# Side-chain changes in a minibinder against an HxlR-type helix-turn-helix protein

A proline set within a helix, amid leucine, isoleucine and tryptophan side chains, marks the chosen site on this HTH hxlR-type domain-containing protein. The starting binder was a helical protein of 63 residues. All structures and effects on binding described here were computed, and none was measured.

Target: MSLHDTSKSSNCNAMSDVLNRIGDKWSVMVVGMLGRNGTLRFNELKRLINGVSQRMLTLTLRNLERDGLVTRTIYPEVPPRVEYGLTELGKTLQVPISGLWDWSAEHHGSIIDARAIYDARESTVAAAEPRKVAYAGD

Starting binder: MPPFSYYLERFSPEERRAYEDVAEAFAIFLDKHQRGDPDEGEAWERFRAAFAFFLSLFLKSLQ

The predicted pose of the binder on its target:
């Protein structure tokens, strides 16, 4: 029984699988963008995710599809149109992810201030202060 | 699925504190990522750890 208790092990494995998927920043960003924007084509995702290469986005989408978080839908056009969307499991993960962008946008200034105070207190080992960076456009 | 506000209203104090830590870590990561800051990797790891902890609470509460 205990060597492969499927009910308890399945819950632990699903949690482990979810945690493994968030070990990749591109996966979190893809899930976030699909949640915010709905189904998207590859080039739309690439444009929305700052800094992702075509090769990395391809791998990320493949892994997300393999892990059951993203669906790929092929429309039989000429050339074929391919769109990506969240599965039900992906939507569950997207719920707390969706709040991260909203919270960050609402509290951006407060976070910057809190981080500066924290870094000044904790960063005697890494004493290099950031350059005086103007956050215009950030 | 219910919207995030539904879950936010139902967080225990522990869940709420954990989520606030996640959101703060994410904002730091996102800022560093957009700037190309060399500390982006460390910020990501801090976010990932915070998010994993929050998810352990959040998924348990759904049972």
């Amino acid at each position: 029984m205990s060597l492969h208790d499927t009910s308890k092990s399945s819950n632990c494995n699903a949690m482990s699988d979810v945690l493994n998927r968030i070990g990749d920043k591109w996966s979190v960003m893809v899930v976030g963008m699909l949640g915010r924007n709905g189904t998207l084509r590859f080039n739309e995702l690439k444009r929305l995710i700052n800094g992702v290469s075509q090769r990395m986005l391809t791998l990320t989408l493949r892994n997300l599809e393999r892990d059951g978080l993203v669906t790929r839908t092929i429309y039989p056009e000429v050339p074929p149109r391919v769109e990506y969307g969240l599965t039900e499991l992906g939507k569950t993960l997207q719920v707390p992810i969706s709040g991260l962008w909203d919270w960050s946008a609402e509290h951006h200034g407060s976070i910057i201030d809190a981080r500066a105070i924290y870094d000044a207190r904790e960063s005697t080992v890494a004493a290099a202060e950031p350059r005086k960076v103007a956050y215009a456009g950030d | 699925m219910p919207p995030f506000s539904y879950y936010l209203e139902r967080f225990s104090p522990e869940e709420r504190r954990a989520y606030e830590d996640v959101a703060e870590a994410f904002a730091i990561f996102l800022d560093k990522h957009q700037r190309g800051d060399p500390d982006e990797g460390e910020a990501w790891e801090r976010f990932r750890a915070a998010f994993a902890f929050f998810l352990s609470l959040f998924l348990k509460s759904l049972q």

Each design was built on, and compared with, the best so far, called the incumbent. Changes always refer to the binder.

## Glu40Tyr

Glu40Tyr ranked worse than the starting binder. Glu40, in the binder's third helix, had formed a salt bridge with target Lys25, which neutral tyrosine cannot do. That loss may have mattered, although the variant could not be placed reliably.

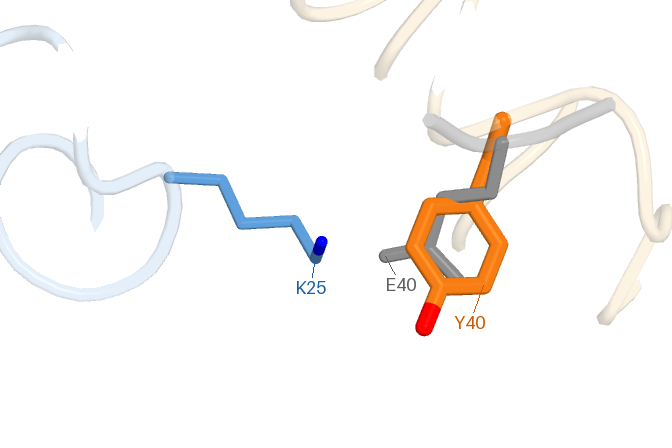
Glu40Tyr beside target Lys25, with the old side chain gray, the new one orange and target residues blue. Dashes in these pictures mark polar contacts in a single prediction; the text counts only contacts that most of the models share.

## Tyr19Phe

Tyr19Phe came out ahead in the prediction and became the incumbent. In the second helix, tyrosine had hydrogen-bonded to the target backbone at Pro96 and Leu100. Phenylalanine gave up those bonds, stayed against target Gly99 and Leu100, and traded Pro96 for Trp103. Binder Phe51 also reached target Leu100, suggesting that the nonpolar surfaces fitted better without the hydroxyl.

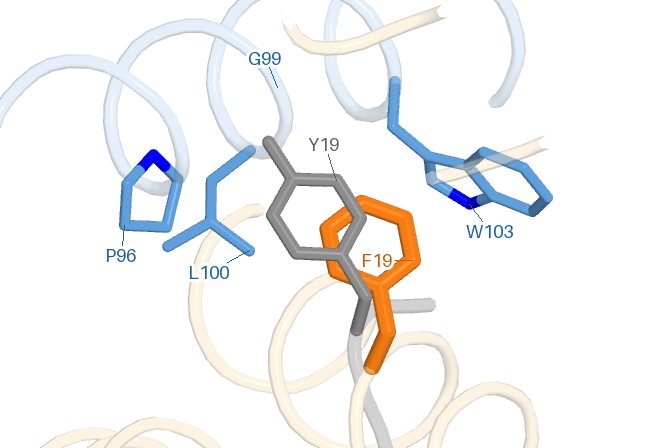
Tyr19Phe with target Pro96, Gly99, Leu100 and Trp103.

## Leu59Tyr

Leu59Tyr was predicted to be advantageous and was carried forward. Near the end of the third helix, leucine had only grazed target Met15 and Thr92. Tyrosine lay against both and hydrogen-bonded to the Thr92 backbone, so its reach and polar tip probably both helped.

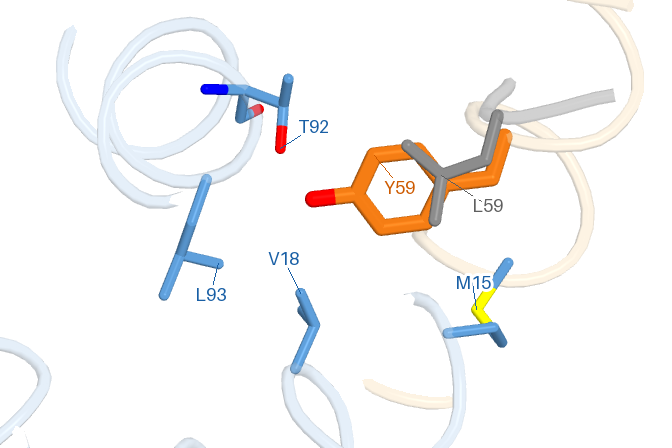
Leu59Tyr with target Met15, Val18, Thr92 and Leu93.

## Phe47Met

Phe47Met ranked far worse. The ring, in the third helix, had rested on target Leu100, which methionine scarcely reached. Binder Phe51 and Tyr59 also lost packing against target Leu93 and Thr92, respectively, suggesting that the flexible chain supported the interface less well.

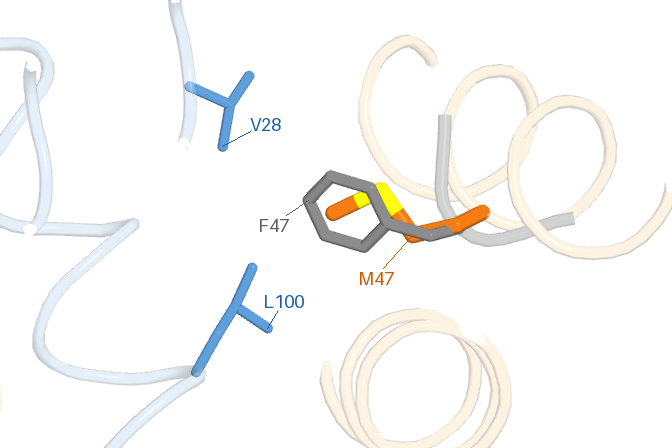
Phe47Met with target Val28 and Leu100.

## Phe29Tyr, Leu30Glu, Phe51Gly and Ala52Asp

Together, Phe29Tyr, Leu30Glu, Phe51Gly and Ala52Asp fell far behind in the prediction, leaving no dependable model of the complex. Binder Phe51 had sat among target Ile22, Leu93, Ile97 and Leu100, where glycine would leave a cavity. The new acids would also face nonpolar residues, but no single change could be blamed.

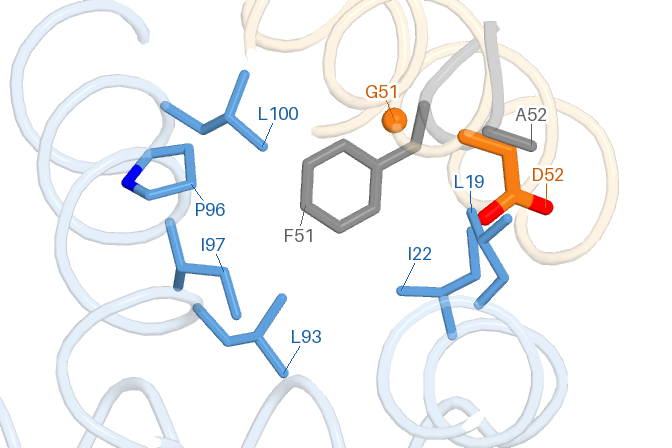
Phe51Gly and Ala52Asp laid onto the earlier pose, near target Leu19, Ile22, Leu93 and Ile97.

## Arg35Glu

Arg35Glu ranked worse. At this second-helix position, it replaced a like-charge encounter with target Arg115 by a salt bridge. Such a swap usually looks favorable, and the contacts did not explain the result.

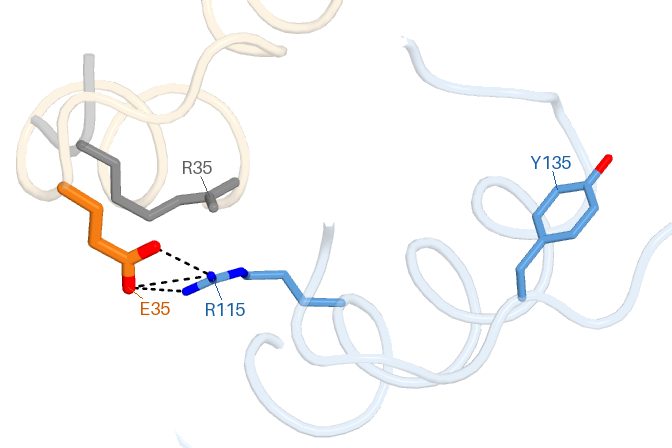
Arg35Glu with target Arg115 and Tyr135.

## Ser56Ile

With Ser56Ile, the design ranked far better and became the incumbent. Serine, in the third helix, had made only marginal contact with target Met15, whereas isoleucine packed against it, probably covering more nonpolar surface. Nearby, binder Arg48 gained a hydrogen bond to the backbone of target Leu19, binder Leu55 shifted from target Leu19 to Val18, and binder Tyr59 left Met15.

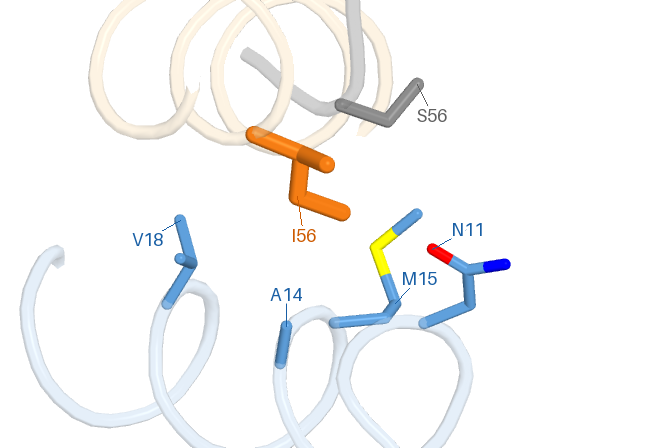
Ser56Ile with target Asn11, Ala14, Met15 and Val18.

## Ala27Leu, Phe51Leu, Ile56Ser and Tyr59Leu

The combination of Ala27Leu, Phe51Leu, Ile56Ser and Tyr59Leu was predicted to be severely damaging, and its placement was uncertain. It undid the gains at binder positions 56 and 59, shrank residue 51 in its hydrophobic pocket, and added bulk near target Ser104. Their separate effects were unresolved.

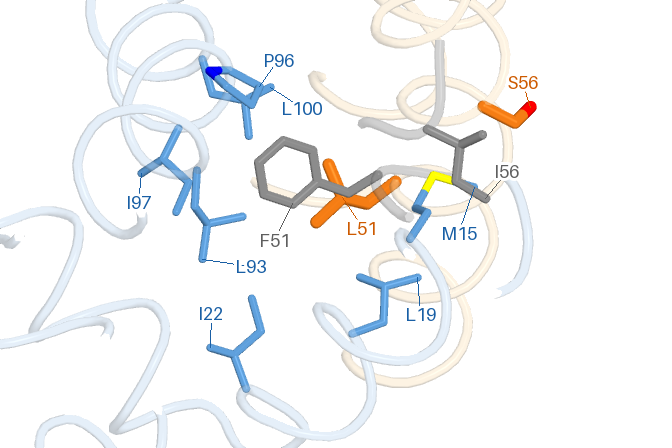
Phe51Leu and Ile56Ser near target Met15, Ile22, Leu93, Ile97 and Leu100.

## Pro2Lys, Val22Ala, Phe29Trp and Phe53Tyr

A design carrying Pro2Lys, Val22Ala, Phe29Trp and Phe53Tyr came out ahead in the prediction, and all four changes were kept. In the second helix, Trp29 retained the contacts with target Lys25 and Met29 and added Val28, while Ala22 largely withdrew from target Leu100. Binder positions 2 and 53 remained peripheral. The broader ring was a plausible contributor, but was never tested alone.

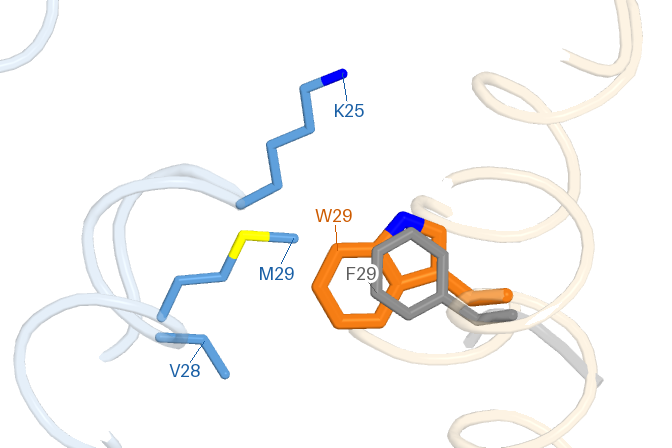
Phe29Trp with target Lys25, Val28 and Met29.

## Phe4Lys, Phe19Asn, Phe51Ala and Tyr53Leu

Phe4Lys, Phe19Asn, Phe51Ala and Tyr53Leu jointly ranked far worse and gave no trustworthy binding geometry. The replaced phenylalanines had covered the target helix from Leu93 to Trp103. Exchanging them for charged, polar or small side chains probably stripped away much of that packing, though their individual shares were unknown.

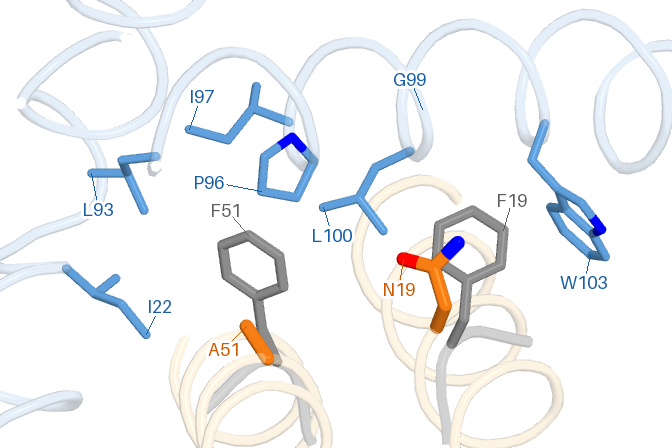
Phe51Ala and Phe19Asn laid onto the earlier pose, near target Ile22, Pro96, Leu100 and Trp103.

## Phe26Trp

Phe26Trp came out behind in the prediction. This second-helix residue kept its contacts with target Leu100 and Trp101 and added Val28, but binder Phe51 lost target Leu93. The larger ring may have disturbed the neighboring fit.

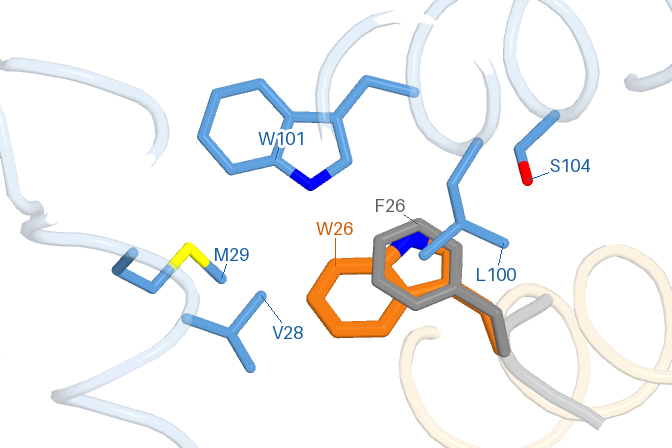
Phe26Trp with target Val28, Met29, Leu100, Trp101 and Ser104.

## Phe19Gly, Glu20Asp, Ala23Trp and Leu55Phe

Combining Phe19Gly, Glu20Asp, Ala23Trp and Leu55Phe was predicted to be highly damaging, and the binder could not be positioned with confidence. Glycine removed a ring from target Leu100 and Trp103. The new aromatics might have crowded target Trp103 and the Val18, Ile22 and Pro96 patch, but these effects could not be separated.

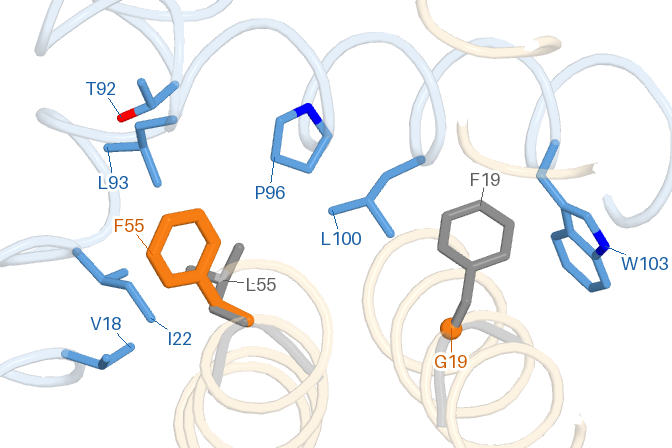
Leu55Phe and Phe19Gly laid onto the earlier pose, near target Val18, Ile22, Pro96, Leu100 and Trp103.

## Ala27Ser

Ala27Ser was predicted to be tolerated, ranking about level with the incumbent, which stayed in place. Alanine, in the second helix, had lain against target Ser104 and His108, whereas serine hydrogen-bonded to Ser104. The new bond apparently just offset the lost packing.

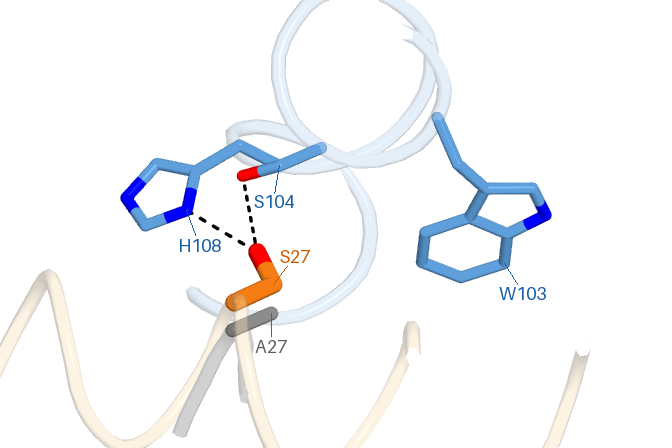
Ala27Ser with target Trp103, Ser104 and His108.

## Ala23Lys

Ala23Lys ranked worse. Alanine, also in the second helix, had sat against target Trp103, and lysine reached Leu100 as well. However, binder Phe19 lost Trp103 and binder Phe51 lost target Leu93, suggesting that the long chain displaced better contacts.

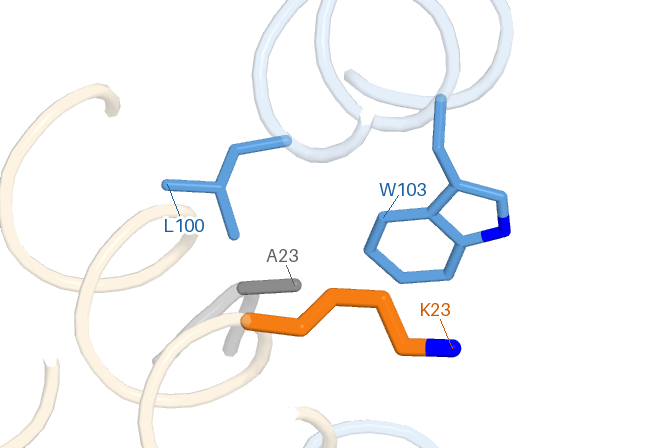
Ala23Lys with target Leu100 and Trp103.

## Phe47Trp

Phe47Trp came out far behind in the prediction. Tryptophan added target Ile22 to the existing Val28 and Leu100 contacts, while binder His33 gained target Lys25 but lost its hydrogen bond to the backbone of target Asn50. Since methionine had also fared badly, the position seemed to need phenylalanine's particular shape.

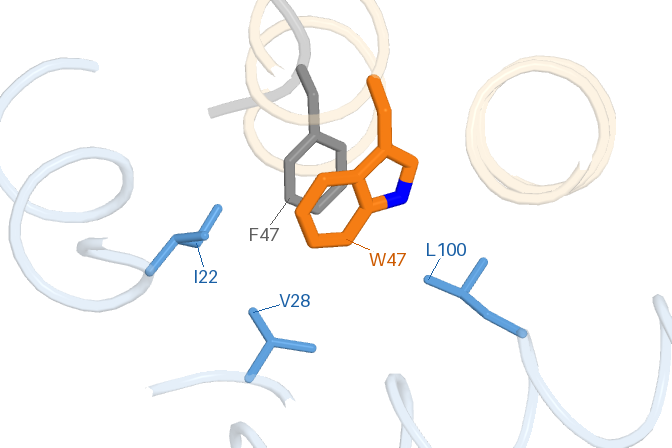
Phe47Trp with target Ile22, Val28 and Leu100.

## Phe26Met

The prediction ranked Phe26Met worse. Methionine still met target Leu100 and Trp101, but despite gains elsewhere, binder Phe47 lost Leu100 and binder Phe51 lost target Leu93. As with tryptophan, replacing this ring appeared to unsettle the aromatic cluster.

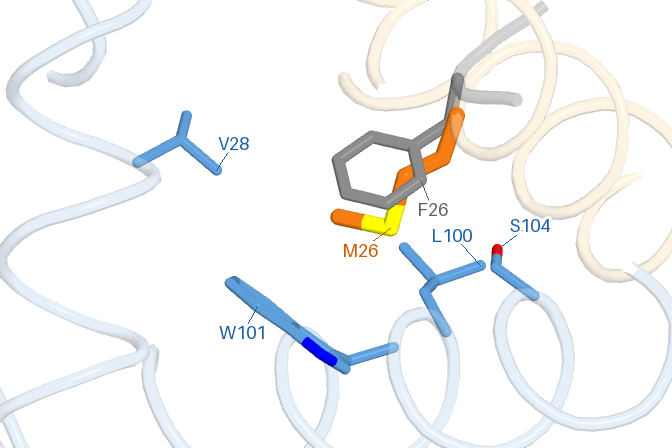
Phe26Met with target Val28, Leu100, Trp101 and Ser104.

## Ala52Met

Ala52Met was predicted to be damaging. Both side chains met target Leu19 from the third helix, but with methionine, binder Arg48 lost its hydrogen bond to the Leu19 backbone. The extra bulk may have shifted the helix without finding a new partner.

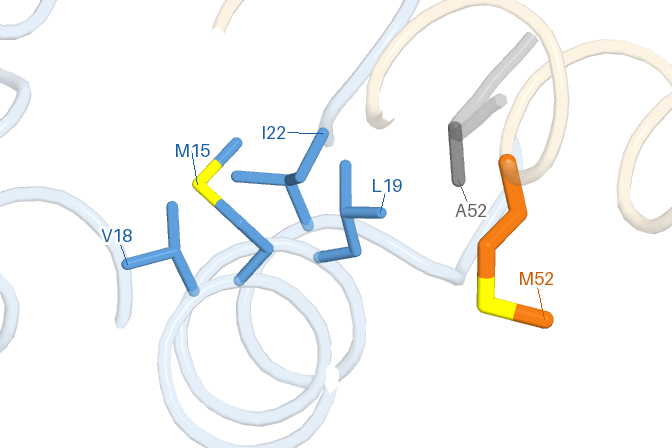
Ala52Met with target Met15, Val18, Leu19 and Ile22.

## The resulting design

The best design carried Pro2Lys, Tyr19Phe, Val22Ala, Phe29Trp, Phe53Tyr, Ser56Ile and Leu59Tyr. It ranked far better than the starting binder, with a confidently modelled interface.

Final binder: MKPFSYYLERFSPEERRAFEDAAEAFAIWLDKHQRGDPDEGEAWERFRAAFAYFLILFYKSLQ

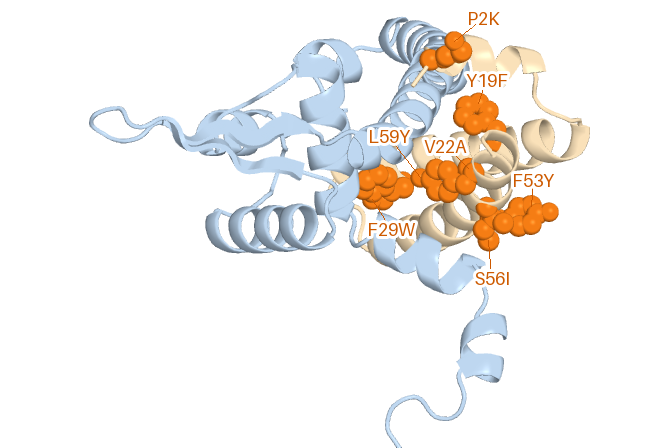
The final complex, with the target pale blue, the binder pale orange and side chains that differ from the start shown as orange spheres.

## What the target wants from a binder

The predictions favored close nonpolar coverage of the target surface around Ile22, Pro96 and Leu100. Phenylalanine was preferred at binder positions 19, 26 and 47. Binder Phe51 lay at the center, and every design replacing it ranked far worse, though always with other changes. Binder Phe4, Trp29, Trp44 and Leu55 extended this surface, but their individual contributions were untested.

Along the third helix, the predictions favored isoleucine at binder position 56, against target Met15, and tyrosine at 59, bonded to the backbone of target Thr92. They also favored keeping binder Glu40 opposite target Lys25, and small residues at positions 23 and 52, with alanine or serine at 27. They argued against resizing well-seated rings, adding bulk where alanine already fitted, or assuming that an extra salt bridge or hydrogen bond would improve a design.